The binder covered an exposed strand edge on a bacterial methyltransferase, together with a helix on one side and neighboring strand and loop residues on the other. Every structure and binding outcome described here was derived from computational prediction, not measurement.

Target sequence: MFRRVWDWLAPGGDFVFSCEHPVFTAEGSQEWYPGPGGAPLHWPVDRYFTEGRRTARFLGCDVVKYHHTLTTYVQTLLETGFVLKALVEPKPDPRLMDVPGMADELRRPMMLLLSAHKPE

Starting 71-residue minibinder: MIRVKRVTLEELVEVLRELDPDEIIVLKYKNGKISLIAIHEGGPPSEEFLKMAKELAEGADEIFVVYEEEN

A model of the two together, with the target as the first chain:
Amino acid sequence: MFRRVWDWLAPGGDFVFSCEHPVFTAEGSQEWYPGPGGAPLHWPVDRYFTEGRRTARFLGCDVVKYHHTLTTYVQTLLETGFVLKALVEPKPDPRLMDVPGMADELRRPMMLLLSAHKPE
Amino acid sequence: MIRVKRVTLEELVEVLRELDPDEIIVLKYKNGKISLIAIHEGGPPSEEFLKMAKELAEGADEIFVVYEEEN
Repeated sequence: MFRRVWDWLAPGGDFVFSCEHPVFTAEGSQEWYPGPGGAPLHWPVDRYFTEGRRTARFLGCDVVKYHHTLTTYVQTLLETGFVLKALVEPKPDPRLMDVPGMADELRRPMMLLLSAHKPE
Repeated sequence: MIRVKRVTLEELVEVLRELDPDEIIVLKYKNGKISLIAIHEGGPPSEEFLKMAKELAEGADEIFVVYEEEN
């Protein structure tokens, strides 16, 4: 994808990109490790440097996802020729902390945002 | 085959909420600059992503949704 994006951008253009965070995708099940009573104990990070296909179970369906390291995302942009303008790990909106489960979203990142610039 | 659909700035947030990894938003500016917005896997877009995308798009002259179809 990044090579195609580079080819489509005009010099001076920007590329804004969202993906699932490497911490979120690494283990693959996308489930909390359970504690007493089934409470979320820890978000597992495992097989982090083994990039590739993961399968998560969602509502009775297998969902194919892919895991890449943070290095892969950032270095691929830089080696293609981009100038990195922003890296953002979105946090839950503080106004939603009363929503059940929302406080757990502060315990690990879910999404990664990147903004990159094609030089003049 | 490449398919192109023109959208308005007002439509952009709804488009972003349903954006497919196979689709790319192309922003064309009057000075000839082109910017792109995309996703790579994931659930619903974050509000921060929507904010970044809207700020980038506010300067654009034309907005397109672009995707490829296999022949």

In the starting design, the binder's third strand paired with the target strand, with backbone hydrogen bonds from L36, A38 and H40 to target D14, V16 and S18. The binder's second helix laid E48, F49, M52 and L56 across a patch that included target V16, P90 and L113. Each candidate carried one replacement in the best design so far, called the parent.

## Candidate 1: P44E

Binder P44 lay in a loop and had no steady contact with the target. Engineered into the parent, P44E was predicted to preserve binding. The glutamate found no lasting partner either, which probably explains why the added charge mattered little. The parent was retained.

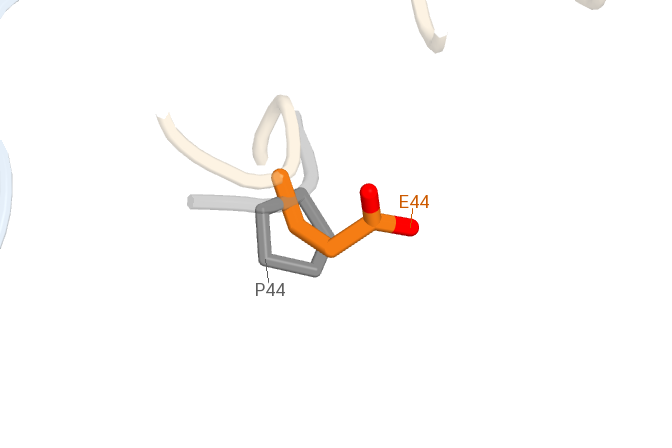
P44E, with the old side chain in gray and the new one in orange; target residues, blue in the close-ups, are too distant to be drawn here. Each close-up shows one of several predicted models, with close polar atoms joined by dashes; some don't hold up in repeat predictions, and the text doesn't count them.

## Candidate 2: F49I

Binder F49, in the second helix, rested against target V16, F17, S18 and L113. In terms of predicted binding, F49I was neither a gain nor a loss. The smaller isoleucine reached only S18 and L113, while binder H40 and E41 gained contacts along target S18 to E20. These may have offset the lost packing. The parent kept F49.

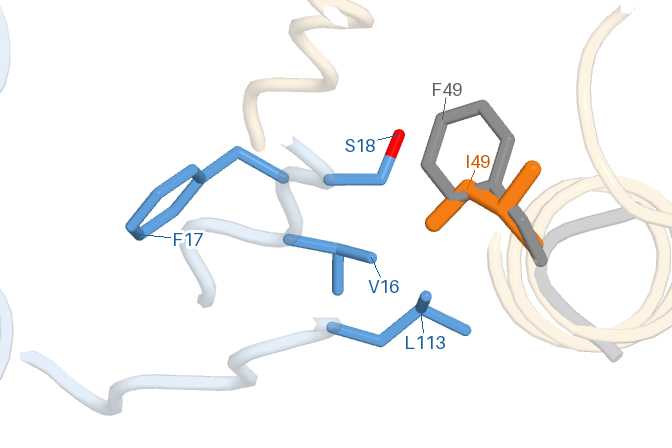
F49I beside target V16, F17, S18 and L113.

## Candidate 3: F49M

F49M exchanged the same ring, which touched target V16, F17, S18 and L113, for a flexible chain. Per the model, this probably left recognition of the target intact. Methionine maintained the same contacts, suggesting that the patch needed nonpolar bulk but not an aromatic ring. The parent was unchanged.

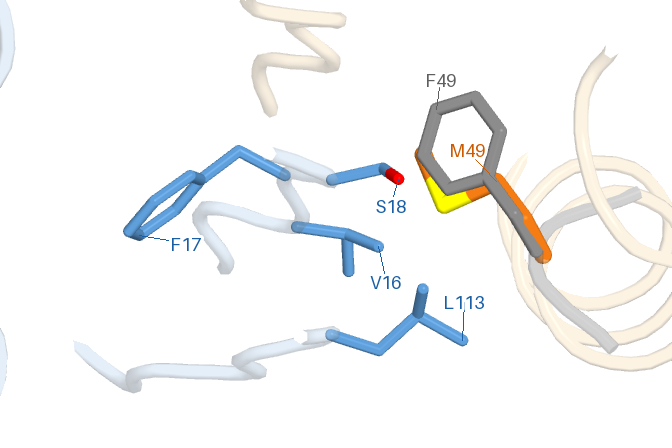
F49M with target V16, F17, S18 and L113.

## Candidate 4: H40Q

Binder H40, in the third strand, touched target M1 and formed a backbone hydrogen bond with S18. Introduced into the parent, H40Q tightened predicted binding. Glutamine kept both interactions and also lay against target F17 and C19. Its flexible side chain may have fitted this end of the strand better than the rigid imidazole ring. This candidate became the parent.

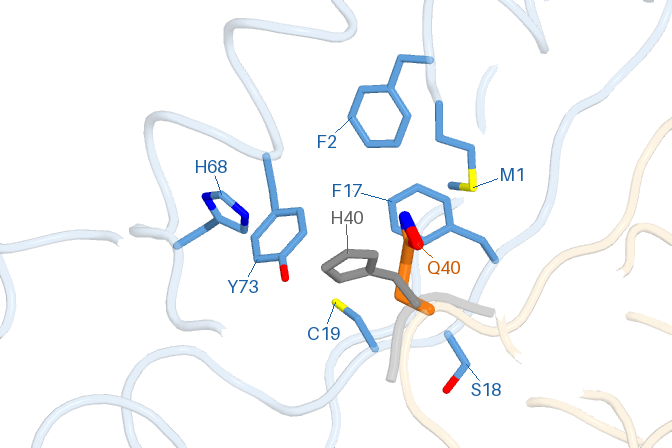
H40Q near target M1, F17, S18 and C19.

## Candidate 5: Q40E

Q40E placed a charge on the binder glutamine that contacted target M1, F17 and C19 and paired with the S18 backbone. For modelled binding, it was neither an advance nor a setback. Glutamate retained the S18 bond and the C19 contact, but gave up M1 and F17 and formed a hydrogen bond with target Y73. The polar gain plausibly balanced the lost packing. Q40 stayed in the parent.

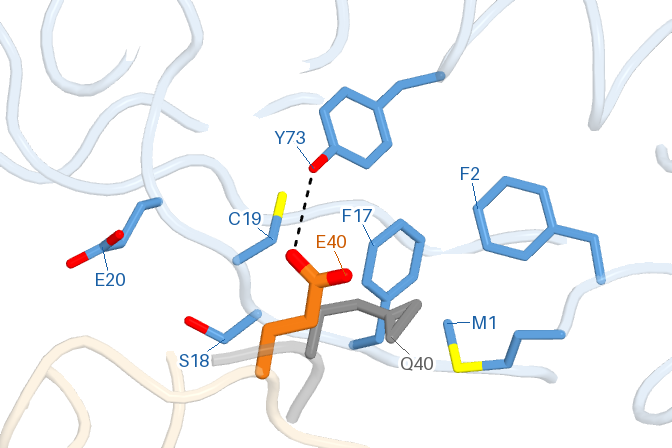
Q40E among target M1, F17, S18, C19 and Y73.

## Candidate 6: E48Y

Binder E48, in the second helix, leaned on target P90. The model indicated that E48Y probably left recognition as it was. Tyrosine contacted target V88 and L113 instead, while binder M52 lost its contacts with V16 and L113. The large ring thus appeared to trade one set of nonpolar contacts for another, and it was not carried forward.

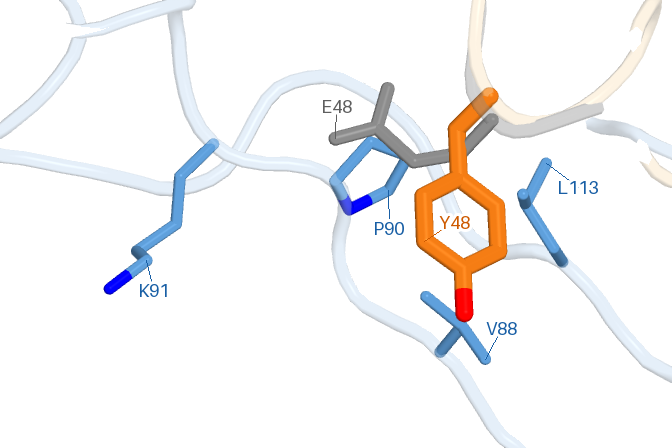
E48Y with target V88, P90, K91 and L113.

## Candidate 7: M52I

Binder M52 extended from the second helix to target V16 and L113. Built into the parent, M52I loosened computed binding. Isoleucine touched only V16, and binder L56 lost its own contact with that residue. A shorter side chain, branched next to the backbone, was probably less able to span this nonpolar patch. The parent kept M52.

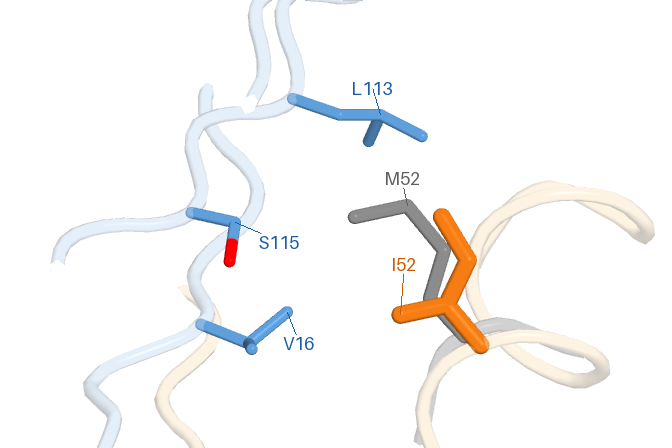
M52I facing target V16, L113 and S115.

## Candidate 8: F49Y

F49Y added a hydroxyl to the binder ring that sat against target V16, F17, S18 and L113. In terms of predicted binding, this was a step backward from the parent. Tyrosine kept these contacts except for F17, but isoleucine had also lost F17 without penalty. A likelier cause was the hydroxyl, which added length and polarity yet gained no hydrogen bond to the target. F49 was retained.

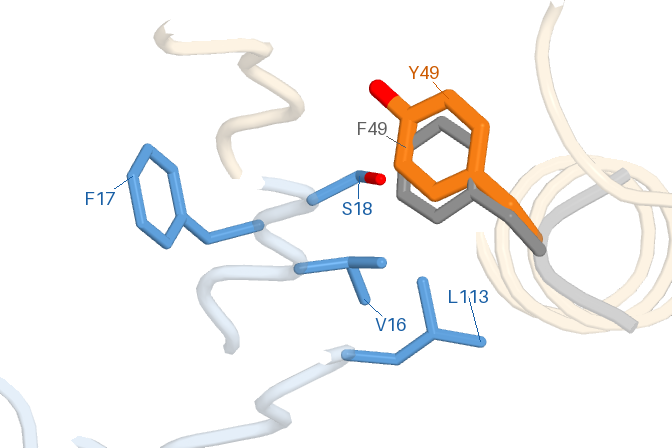
F49Y against target V16, F17, S18 and L113.

## Candidate 9: I34V

Binder I34, early in the third strand, lay against the target loop residue A10. Per the model, I34V probably left recognition intact. Valine still reached A10, so the additional carbon of isoleucine appeared dispensable in this arrangement. The parent did not change.

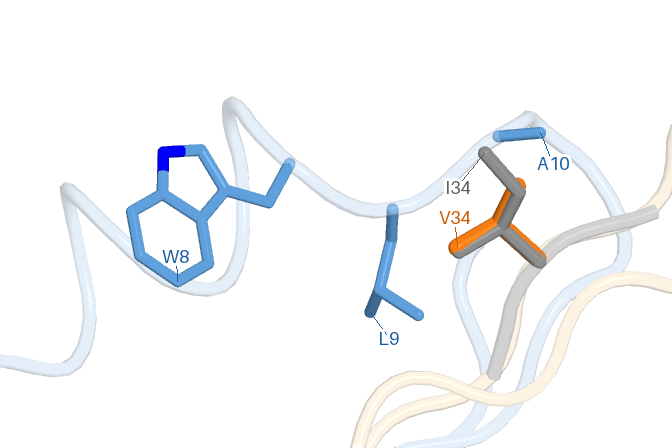
I34V near target W8, L9 and A10.

## Candidate 10: L36M

Binder L36 nestled against V5, W8 and L9 of the target helix, and its backbone paired with target D14 and V16. Engineered into the parent, L36M was predicted to tighten binding greatly, and the candidate became the new parent.

The binder shifted, leaving M36 against only D14. The strand pairing slid by one residue: binder I37 now bonded to the backbone of D14 and V16, I39 to V16 and S18, and E41 to S18. I37 took over the nonpolar site at target V5, W8, L9 and F15, while I39 covered M1, F15 and F17. Binder I34 and S35 gained backbone hydrogen bonds with A10 and D14, respectively, and K33 moved from target G12 and G13 to A10.

The benefit therefore probably came from the new alignment, with its extended pairing and well-placed isoleucines, more than from methionine's own contact. Why methionine favored this alignment was not evident from the contacts.

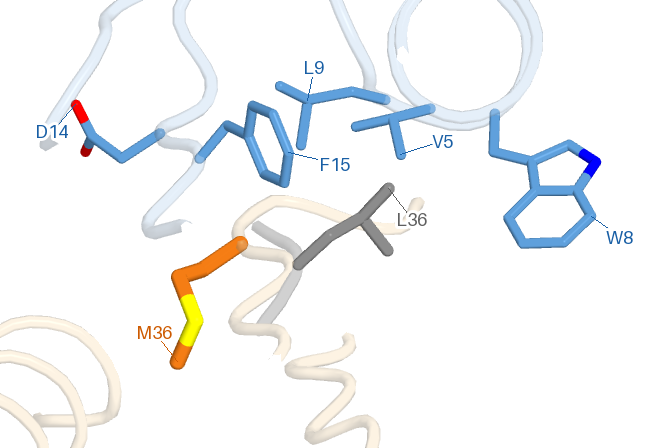
L36M with target V5, W8, L9, D14 and F15.

## Candidate 11: Q40F

In the shifted parent, binder Q40 formed a hydrogen bond with target S18. For predicted binding, Q40F was a large step backward. Phenylalanine settled among target M1, F2, F15 and F17 and paired with the S18 backbone, but the binder moved toward its earlier pose, losing the backbone bonds from I34 to A10 and from S35 to D14. The ring's preference for that nonpolar cluster may have pulled the strand out of its more favorable alignment. The parent kept Q40.

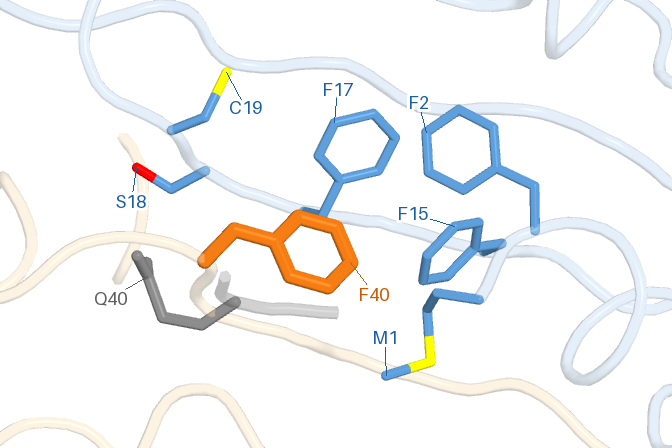
Q40F, with the old binder laid onto the new pose, near target M1, F2, F15, F17 and S18.

## Candidate 12: L56I

Binder L56, in the second helix, touched target D14. According to the model, L56I probably impaired recognition severely. Isoleucine still touched D14, so the contacts did not explain the loss. Branching next to the backbone may have crowded the helix against its surroundings. The replacement was discarded.

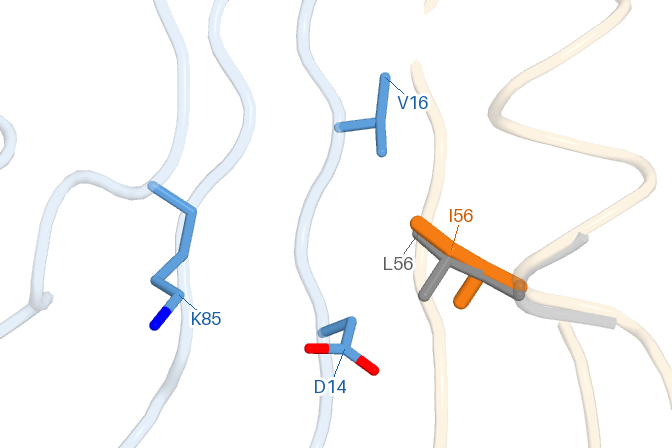
L56I beside target D14, V16 and K85.

## Candidate 13: I34V

I34V was tested again, now in a parent where binder I34 formed a backbone hydrogen bond with target A10. In this background, it loosened predicted binding greatly. The pose shifted, and valine touched A10 without that bond. Binder S35 lost its backbone bond to D14, and M36 its contact there, while K33 returned to G12 and G13 and formed a salt bridge with D14.

Since valine has the same backbone groups, the isoleucine side chain presumably supported the parent's alignment indirectly. A replacement tolerated in one pose was thus costly in another, and I34 was kept.

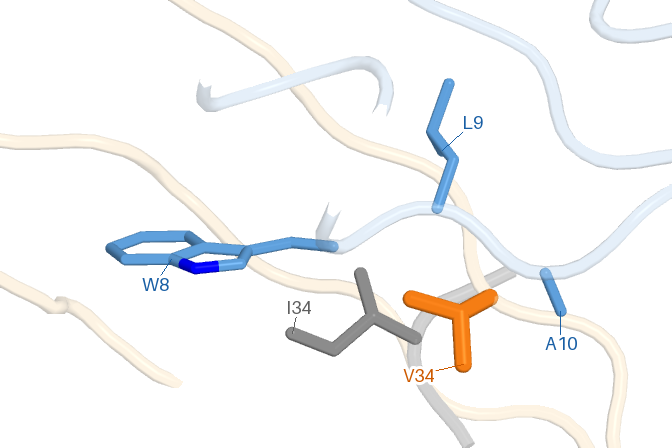
I34V in the later parent, with target W8, L9 and A10.

## Candidate 14: I39V

Binder I39 contacted target M1, F15 and F17, and its backbone paired with V16 and S18. In terms of computed binding, I39V was level with the parent. Valine preserved all of these interactions, probably because it is also nonpolar and well suited to a strand. The parent retained I39.

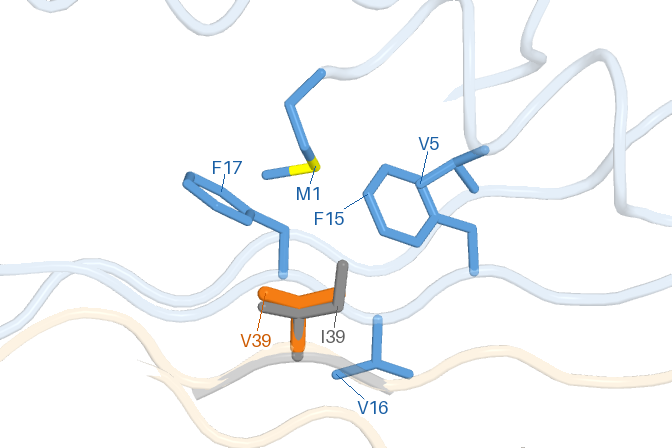
I39V with target M1, F15, V16 and F17.

## Candidate 15: L56G

L56G removed the binder side chain that touched target D14. Per the model, recognition probably remained intact. Glycine made no steady target contact, while binder Q40 gained packing against S18. The leucine contact therefore seemed dispensable, and the L56I penalty more likely reflected awkwardly placed bulk than the absence of leucine. The parent was unchanged.

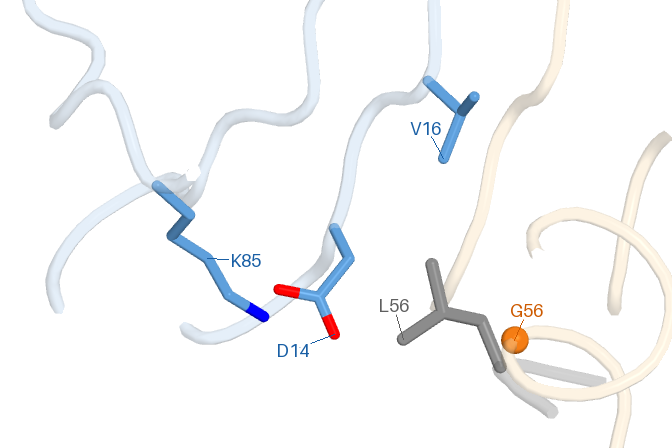
L56G near target D14, V16 and K85.

## Candidate 16: A38L

Binder A38, in the paired strand, only grazed target V16. Introduced into the parent, A38L weakened predicted binding. Leucine made fuller contact with V16, but binder M36 lost its contact with D14. With binder F49 and M52 already covering V16, the added bulk may have crowded the interface. A38 was retained.

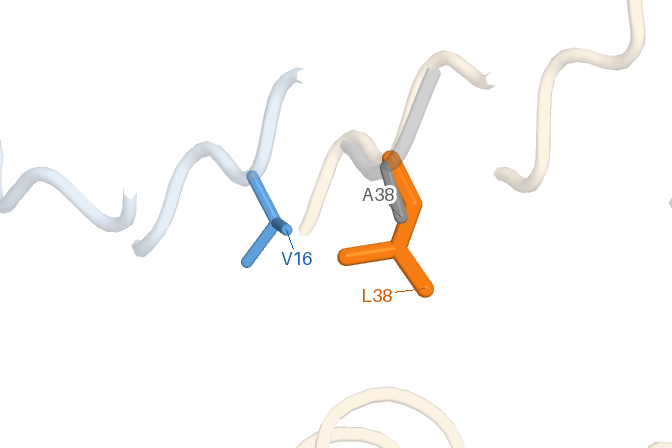
A38L next to target V16.

## Overall design and target preferences

The best design was candidate 10, carrying L36M/H40Q. Its interface was predicted with confidence, and its computed binding was far better than that of the starting design.

Final sequence: MIRVKRVTLEELVEVLRELDPDEIIVLKYKNGKISMIAIQEGGPPSEEFLKMAKELAEGADEIFVVYEEEN

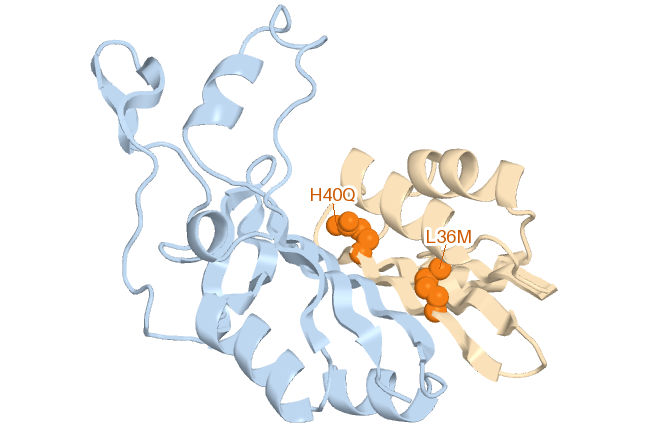
The final complex, with the target in pale blue, the binder in pale orange and the side chains that differ from the start as orange spheres.

The predictions favored a binder strand paired with the target backbone at A10, D14, V16 and S18, in the alignment that appeared with M36. Nonpolar side chains carried this interface: binder I37 against target V5, W8, L9 and F15, and isoleucine or valine at position 39 against M1, F15 and F17. That alignment also favored isoleucine at binder position 34, a small residue at 38 and a polar glutamine at 40.

On the binder helix, the predictions favored nonpolar coverage of target V16 and L113, with a long methionine at position 52 and phenylalanine at 49, where methionine and isoleucine were also tolerated in the earlier pose. Binder positions 44 and 48 accepted the replacements tried, and 56 tolerated glycine. The changes to avoid were isoleucine at 52 or 56, tyrosine at 49, leucine at 38 and, once the strand had shifted, valine at 34 or phenylalanine at 40. Preserving the strand alignment appeared to matter more than adding local contacts.